# Mutating a nanobody against ThiS

The starting design was a 124-residue nanobody (VHH) modelled against the thiamine biosynthesis protein ThiS from Nitrospirota. Every structure and binding outcome described here came from computational prediction, not measurement.

Target sequence: MDIIITINGKSQNIKEGNTLMSLLKFLDINPGRVAVEYNREIIDKGQYDSVRLKENDNLEIITFVGGGNV

Starting nanobody: AVQLQASGGGFVQPGGSLRLSCAASGFTLSDYHTGWFRQAPGKEREFVSYIFRSGRNRYYEDSVKGRFTISRDNSKNTVYLQMNSLRAEDTATYYCAAEQLDISGKGQYLDEYWGQGTQVTVSS

Computed backbone of the complex, before any changes:
């Protein structure tokens, strides 16, 4: 079953049951190279596998290519 | 034309302050995550600070935390870096950048812009 979330201002369909970590892996995004704002709050990298995505969640993801770790 | 224009660098004594500006033209800065980076001669470029496009959350590299403040004025399409308590090790060329990672059904698309650098020199 798919849910609808917003990523960087655009709606996306994703499979129900994803964590933030599993979503990042599915998108081939290095979790060590991003900063994430989940529902208006910064999420520590250690929490990525604990955050379970649900309908209408809002994600803002910064990758800053070439800028090192954030 | 699309541009980010960084300015406000200069020469300052240790303990001094500078305010850098990064004005965007050709695009709306509040649609982008914005950050500051710096590069000293002979060193890799390093992250300094970012502000999420929402404007709500900010992050700072540990060595500048408590001394530097990132802010944004959407009415002027400009992001700022207020640098206080400057040290010799803050000497570098400072760059601003804006990014939007589009994760659509067509895959991933990174839209990014970089400003020209502005020199900050901290010396007694």
């Amino acid at each position: 079953m798919d849910i609808i979330i917003t990523i960087n201002g655009k709606s996306q369909n994703i499979k129900e049951g994803n964590t933030l970590m599993s979503l990042l892996k599915f998108l081939d995004i290095n979790p060590g190279r991003v900063a994430v704002e989940y529902n208006r709050e910064i999420i520590d990298k250690g929490q990525y596998d604990s955050v379970r995505l649900k309908e209408n969640d809002n994600l803002e993801i910064i990758t800053f290519v070439g800028g090192g770790n954030v | 034309a699309v541009q980010l224009q960084a300015s406000g660098g200069g020469f300052v004594q240790p303990g001094g302050s500078l305010r850098l500006s990064c004005a965007a033209s050709g695009f709306t800065l509040s649609d982008y995550h914005t950050g500051w980076f710096r590069q000293a001669p002979g060193k890799e470029r390093e992250f300094v600070s970012y502000i999420f496009r929402s404007g709500r959350n900010r992050y700072y590299e540990d060595s500048v935390k408590g001394r530097f403040t990132i802010s944004r004025d959407n009415s002027k399409n400009t992001v700022y870096l207020q640098m206080n308590s400057l040290r010799a090790e803050d000497t570098a060329t400072y760059y601003c950048a804006a990014e939007q990672l589009d994760i659509s059904g067509k895959g991933q698309y990174l839209d990014e812009y970089w400003g020209q650098g502005t020199q900050v020199t901290v010396s007694s």

Numbering runs sequentially along each chain and does not follow an antibody scheme.

The nanobody's CDR2 laid F52 across a patch formed by target A35, V36, E37, I42, E60 and I62. Around that ring, binder S54 and N57 hydrogen-bonded to target E37, and binder R53 made a salt bridge with target E60. H33 in CDR1 bonded to target N8 and the backbone of target I61. In CDR3, E99 held the target loop at T63 and F64, while I103 reached target I7 and L27.

## Step 1: H33V

Judged against the starting design, the H33V variant's predicted hold on ThiS was looser. Valine still touched target E60 and I62, but its side chain could not replace the histidine's hydrogen bonds to target N8 and the I61 backbone. Binder F37 and A97 also lost contact with target F64. This CDR1 position probably needed polar atoms as well as bulk, and H33 stayed.

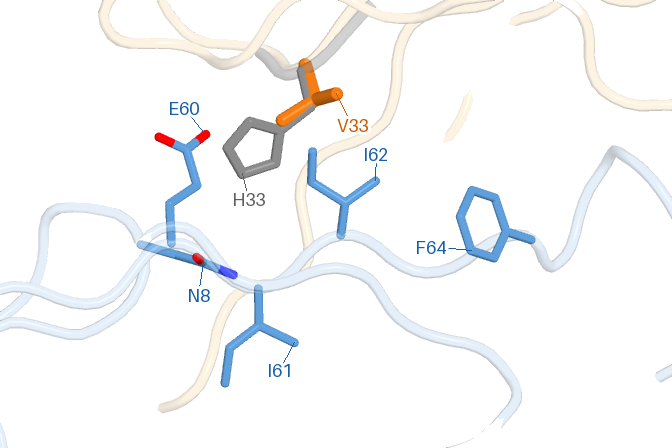
H33V beside target N8, E60, I61, I62 and F64, with the old side chain in gray, the new one in orange and target residues in blue. Throughout, dashed lines are the polar contacts of just the one model drawn; the text follows the consensus of the predictions, so the two can differ.

## Step 2: Q100N

Once the binder carried Q100N, its predicted affinity rose. This CDR3 residue only grazed target N8, both before and after losing a methylene. Nearby, binder L101 gained a contact with target T63, while binder Q108 lost one with target I29. The shorter amide may have let the loop settle differently, though its own contacts did not explain the gain. Q100N entered the working design.

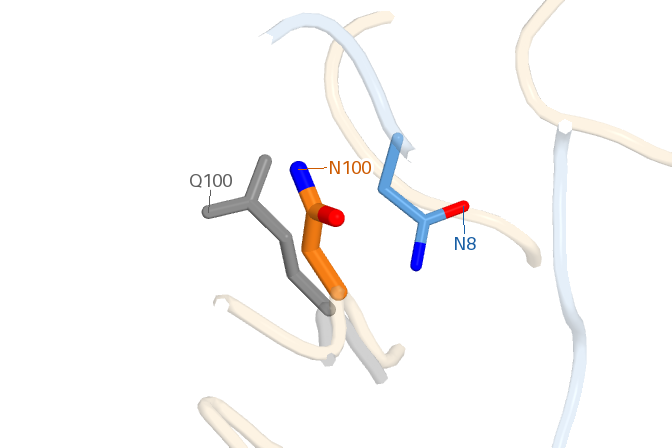
Q100N next to target N8.

## Step 3: E99Y

Computed against the working design, E99Y came out strongly negative for binding. The CDR3 glutamate had hydrogen-bonded to the side chain of target T63 and the backbone of T63 and F64. Tyrosine kept only the T63 backbone bond and contact with target I62. A carboxylate can accept hydrogen bonds from several directions, an arrangement that a bulky phenol probably could not copy. E99 was retained.

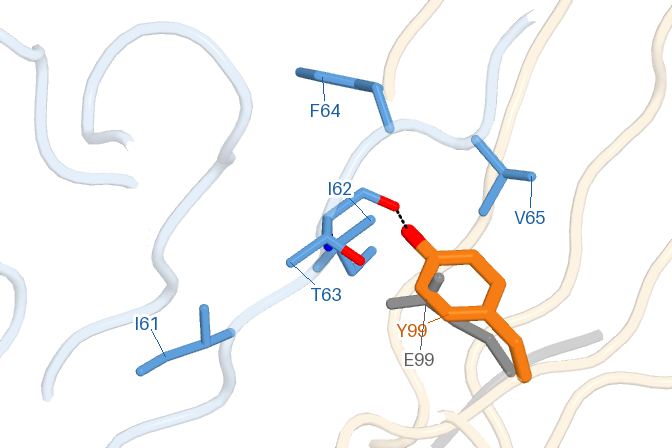
E99Y along the target stretch from I61 to V65.

## Step 4: N57T

With N57T, the modelled association with ThiS seemed to deteriorate. Threonine preserved this CDR2 position's hydrogen bond to target E37 and its contact with target I42, but the bond to the target R40 backbone disappeared. The longer asparagine amide apparently bridged partners that a short hydroxyl could not, and the mutation was dropped.

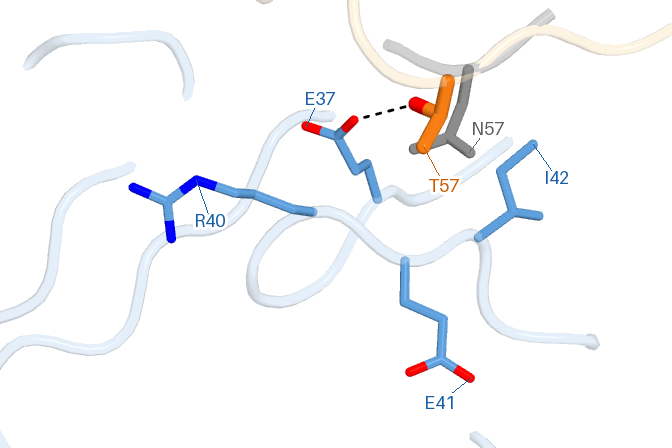
N57T with target E37, R40, E41 and I42.

## Step 5: G35A

Placed in the working design, G35A seemed inconsequential for predicted binding. The CDR1 glycine had hardly reached target F64, and the added methyl group rested against it. However, binder Y50 lost its contact with the same ring, so one hydrophobic contact may simply have replaced another. The working design kept glycine.

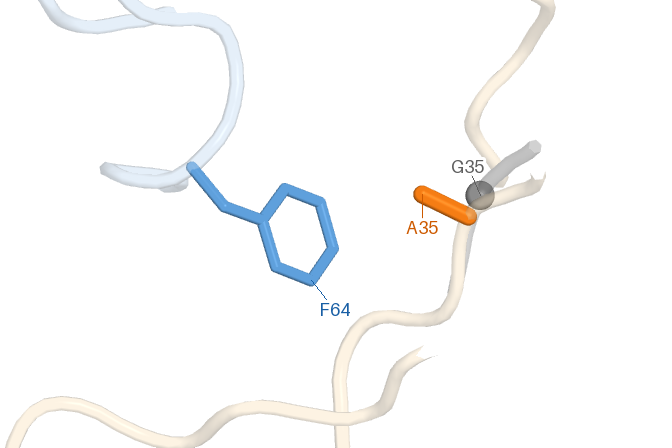
G35A beside target F64.

## Step 6: S54N

S54N left predicted binding essentially unchanged. Serine and asparagine each hydrogen-bonded to target E37, with no other change in contacts. This CDR2 site appeared to accept either small polar donor, and serine remained.

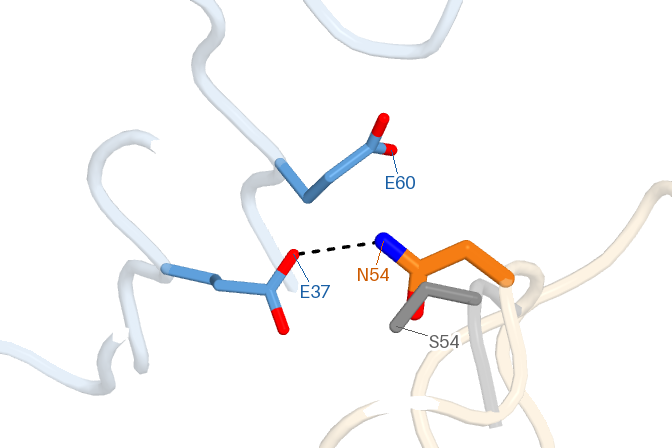
S54N near target E37 and E60.

## Step 7: L101V

Compared with the working design, the L101V variant had a looser predicted grip. Valine kept both the backbone hydrogen bond to target N8 and the contact with target T63. The changes lay elsewhere: among them, binder E99 left target I62 and binder Y50 left target A35, while binder K106 met target F26. Branching close to the backbone might have shifted CDR3, but the local contacts gave no clear cause. Leucine stayed.

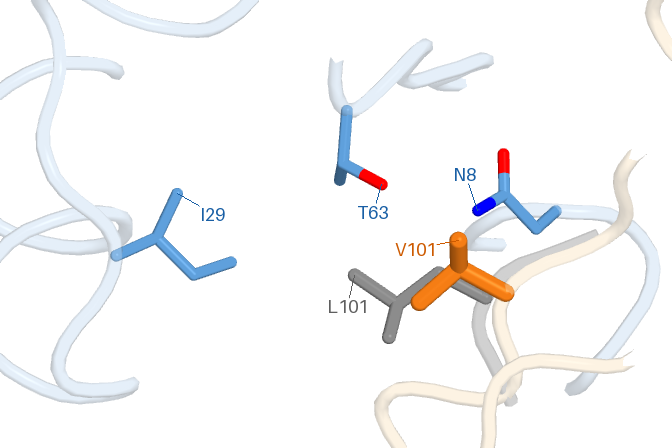
L101V with target N8, I29 and T63.

## Step 8: N57D

When the binder carried N57D, its computed affinity fell. Aspartate has nearly the shape of asparagine and still touched target I42, but it lacks the amide donor. The hydrogen bonds to target E37 and the R40 backbone vanished, and a negative charge now sat near E37. Together with N57T, this suggested that the site favored a neutral donor able to reach both partners. N57 was kept.

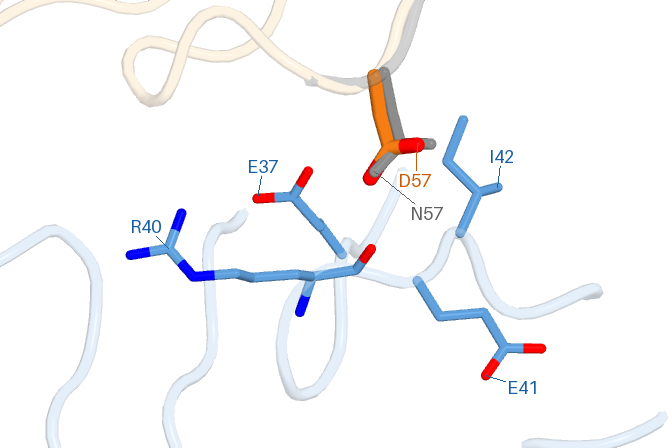
N57D among target E37, R40, E41 and I42.

## Step 9: F52D

The computed outcome for F52D was negative for binding. Phenylalanine had covered the patch around target A35, I42 and I62, whereas aspartate contacted only target E37, a like charge. Binder H33 and Y50 found new hydrogen bonds to target E60 and E37 respectively, but H33 lost its original ones. Lost nonpolar coverage and charge repulsion probably both contributed, and the mutation was discarded.

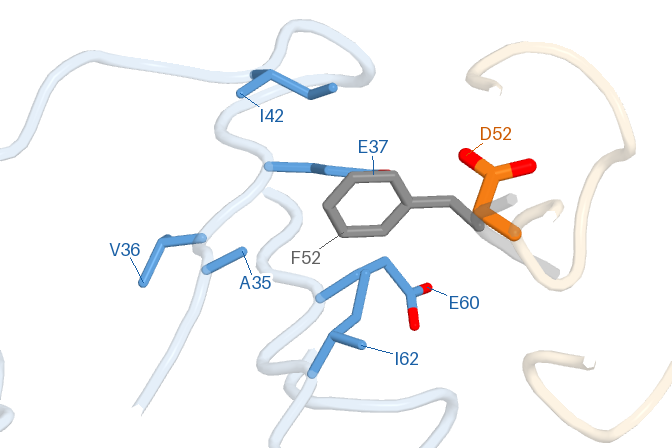
F52D over target A35, V36, E37, I42, E60 and I62.

## Step 10: F52I

With F52I, the predicted association appeared to weaken. Isoleucine was hydrophobic, yet of the patch under the original ring it reached only target I62. Binder S54 also lost its bond to target E37, and binder N57 came away from target I42. Hydrophobicity alone seemed insufficient without the ring's broad, flat shape, so F52 remained.

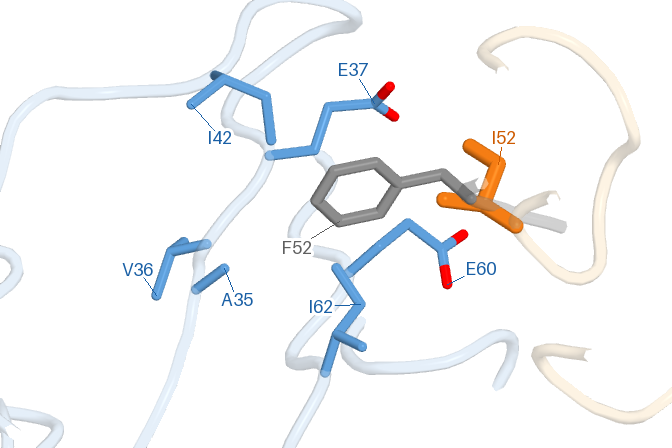
F52I with the target patch that includes A35, E37, I42 and I62.

## Step 11: F52G

In the working design, F52G looked highly unfavorable to modelled binding. With no side chain, the position barely brushed target I62. The effects extended to CDR3, where E99 lost its contact with target I62 and its bond to the target F64 backbone. A new bond from binder N100 to the target N8 backbone evidently did not compensate. The ring, which may also have helped seat the neighboring loops, was retained.

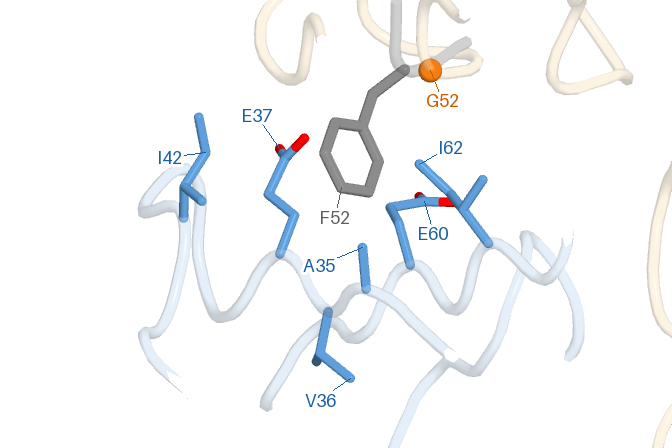
F52G facing target A35, V36, E37, I42, E60 and I62.

## Step 12: F52L

F52L weakened predicted binding to ThiS. Leucine reached target E37 and I62 but missed A35, V36, I42 and E60, and binder H33 lost its bonds to target N8 and the I61 backbone. Like isoleucine, it appeared to fill only part of the space that phenylalanine occupied. The working design did not change.

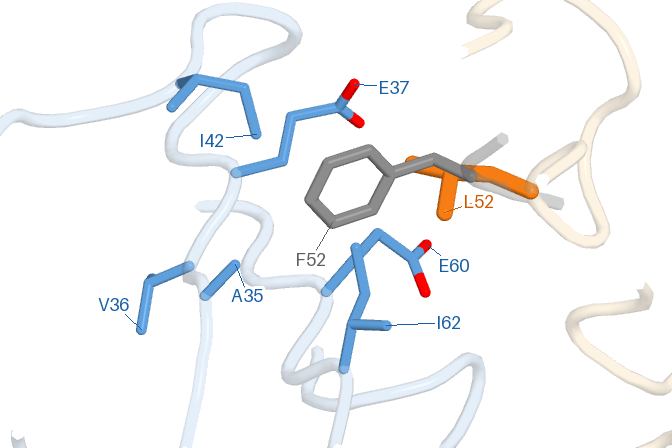
F52L against the target surface around E37, I42, E60 and I62.

## Step 13: Y50V

Judged against the working design, the Y50V variant's predicted hold was neither firmer nor looser. The much smaller valine kept this CDR2 position in touch with target I62, F64 and V65. It gave up target A35, which binder Y59 picked up. That compensation may explain why an aromatic ring mattered less here than at position 52. Y50V was not carried forward.

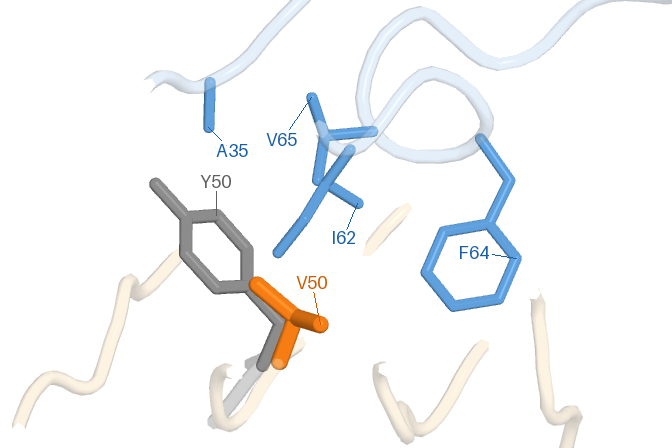
Y50V with target A35, I62, F64 and V65.

## Step 14: R53K

With the binder carrying R53K, expected affinity fell. Lysine maintained both the contact and the salt bridge with target E60, so charge alone did not account for the result. The visible loss was at binder H33, which no longer bonded to target N8 or the I61 backbone. Arginine's broad guanidinium group may have supported that neighboring geometry, and R53 stayed.

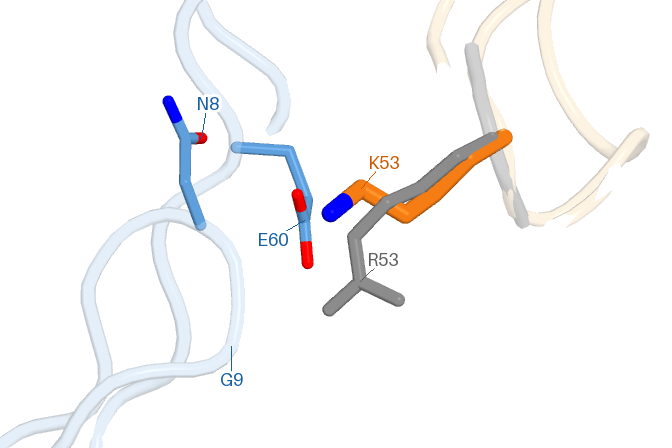
R53K near target N8, G9 and E60.

## Step 15: R56Y

Computed against the working design, R56Y was positive for binding. The CDR2 arginine had hydrogen-bonded to the backbone of target R40, but in doing so brought two positive charges together. Tyrosine also lay against R40 and hydrogen-bonded to it, with no charge of its own. Relief of repulsion was the likely benefit, and R56Y joined Q100N in the working design.

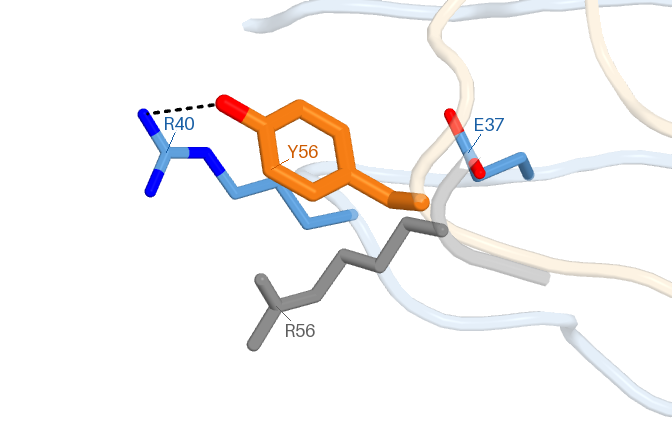
R56Y beside target E37 and R40.

## Step 16: E99L

With E99L, the modelled association deteriorated sharply. Leucine touched only target V65 and made none of the glutamate's hydrogen bonds to target T63 and F64. Binder H33 also traded its usual bonds for one to target E60. As with E99Y, the result suggested that this stretch of ThiS, despite its greasy side chains, needed a partner for its backbone and threonine hydroxyl. Glutamate was kept.

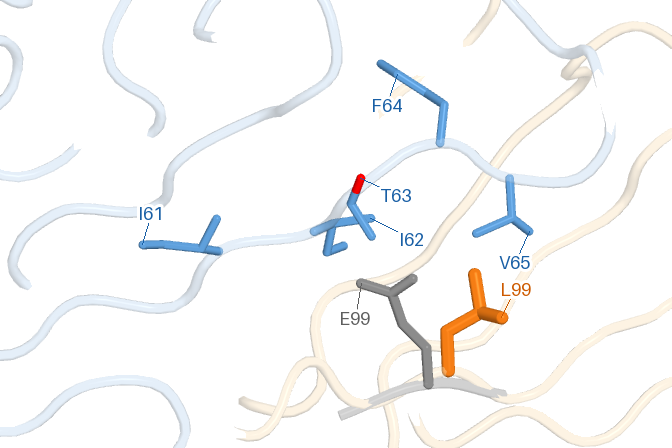
E99L alongside target I61, I62, T63, F64 and V65.

## Step 17: D102R

Placed in the working design, D102R seemed favorable to predicted binding. The CDR3 aspartate had formed a salt bridge with target K10, whereas arginine made no persistent contact with ThiS. Elsewhere, binder H33 gained contact with target I61, binder S54 met target E60, and binder Q108 moved its backbone partner from target L27 to D28. The loop may have repositioned, but the contacts did not clearly explain the improvement. D102R was carried forward.

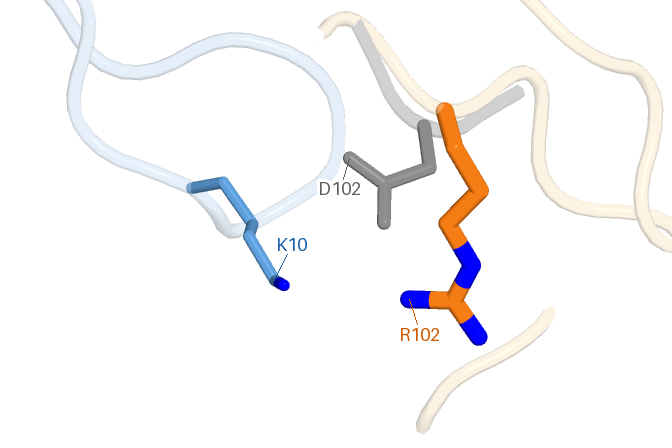
D102R with target K10.

## Step 18: Y59L

Y59L strengthened predicted binding to the target. Tyrosine at this CDR2 position had made no lasting contact, while leucine settled against target F64. The binder's framework engaged too, with F47 meeting target F64 and V70, and F37 meeting target V65, although binder A97 and E99 no longer lay against F64. The smaller nonpolar side chain probably let the target's hydrophobic tail fit better along this face. Y59L entered the working design.

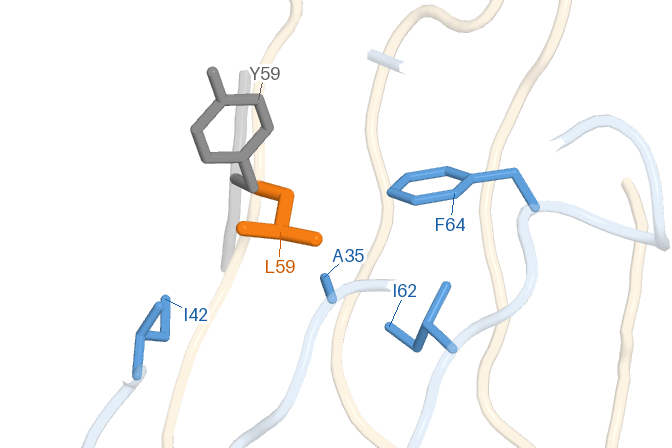
Y59L near target A35, I42, I62 and F64.

## Step 19: F52W

When the binder carried F52W, its predicted affinity dropped. Tryptophan kept all of phenylalanine's partners and added target I61. Contacts with the target's tail rearranged, with binder F37 moving from V65 to G66, binder W114 gaining G66 and binder E99 gaining V65. The larger ring may have nudged the interface out of register, so touching more residues did not mean a better fit. Phenylalanine stayed.

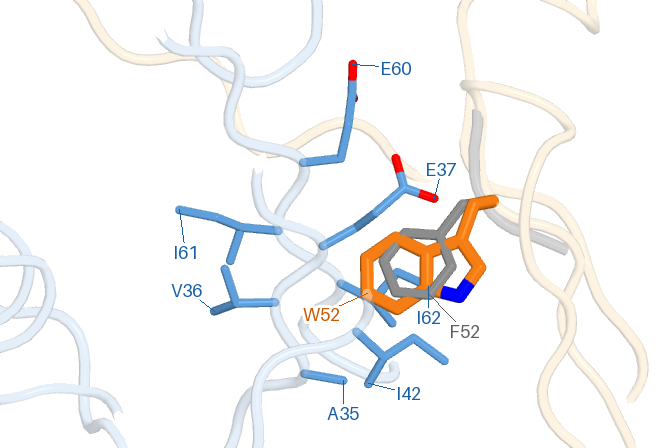
F52W over target A35, V36, E37, I42, E60, I61 and I62.

## The resulting design: R56Y, Y59L, Q100N and D102R

The best design combined these four mutations. Its predicted binding was far better than that of the starting nanobody, and its interface was modelled with confidence.

Final sequence: AVQLQASGGGFVQPGGSLRLSCAASGFTLSDYHTGWFRQAPGKEREFVSYIFRSGYNRLYEDSVKGRFTISRDNSKNTVYLQMNSLRAEDTATYYCAAENLRISGKGQYLDEYWGQGTQVTVSS

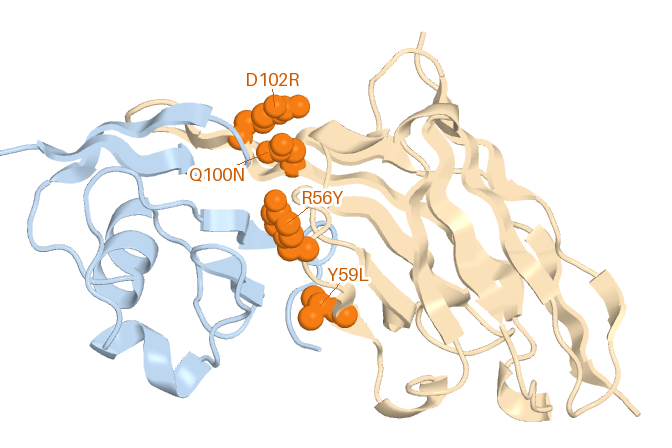
The whole final complex, with ThiS in pale blue, the nanobody in pale orange and the side chains that differ from the start as orange spheres.

## What ThiS wanted from a binder

The predictions favored two anchors above all. One was phenylalanine at binder position 52, spread over the target patch around A35, I42 and I62, where glycine, aspartate, isoleucine, leucine and tryptophan all did worse. The other was glutamate at binder position 99, hydrogen-bonded to the target loop from T63 to V65, where tyrosine and leucine were both very costly.

Around those anchors, the models preferred specific polar groups on the binder: H33 for target N8 and the I61 backbone, R53 for target E60, and N57 to bridge target E37 and the R40 backbone. They also favored a neutral tyrosine at binder 56 beside target R40, and leucine at binder 59, which joined framework F37 and F47 against the target's hydrophobic tail. In CDR3, N100, L101 and R102 were preferred for less obvious reasons. Binder positions 35, 50 and 54 each tolerated the one substitution tried.

The predictions argued against placing like charges next to target E37 or R40, removing hydrogen bonds to the target backbone, or resizing the ring at binder 52. Even conservative swaps such as R53K and L101V, which kept their own contacts, lowered predicted binding.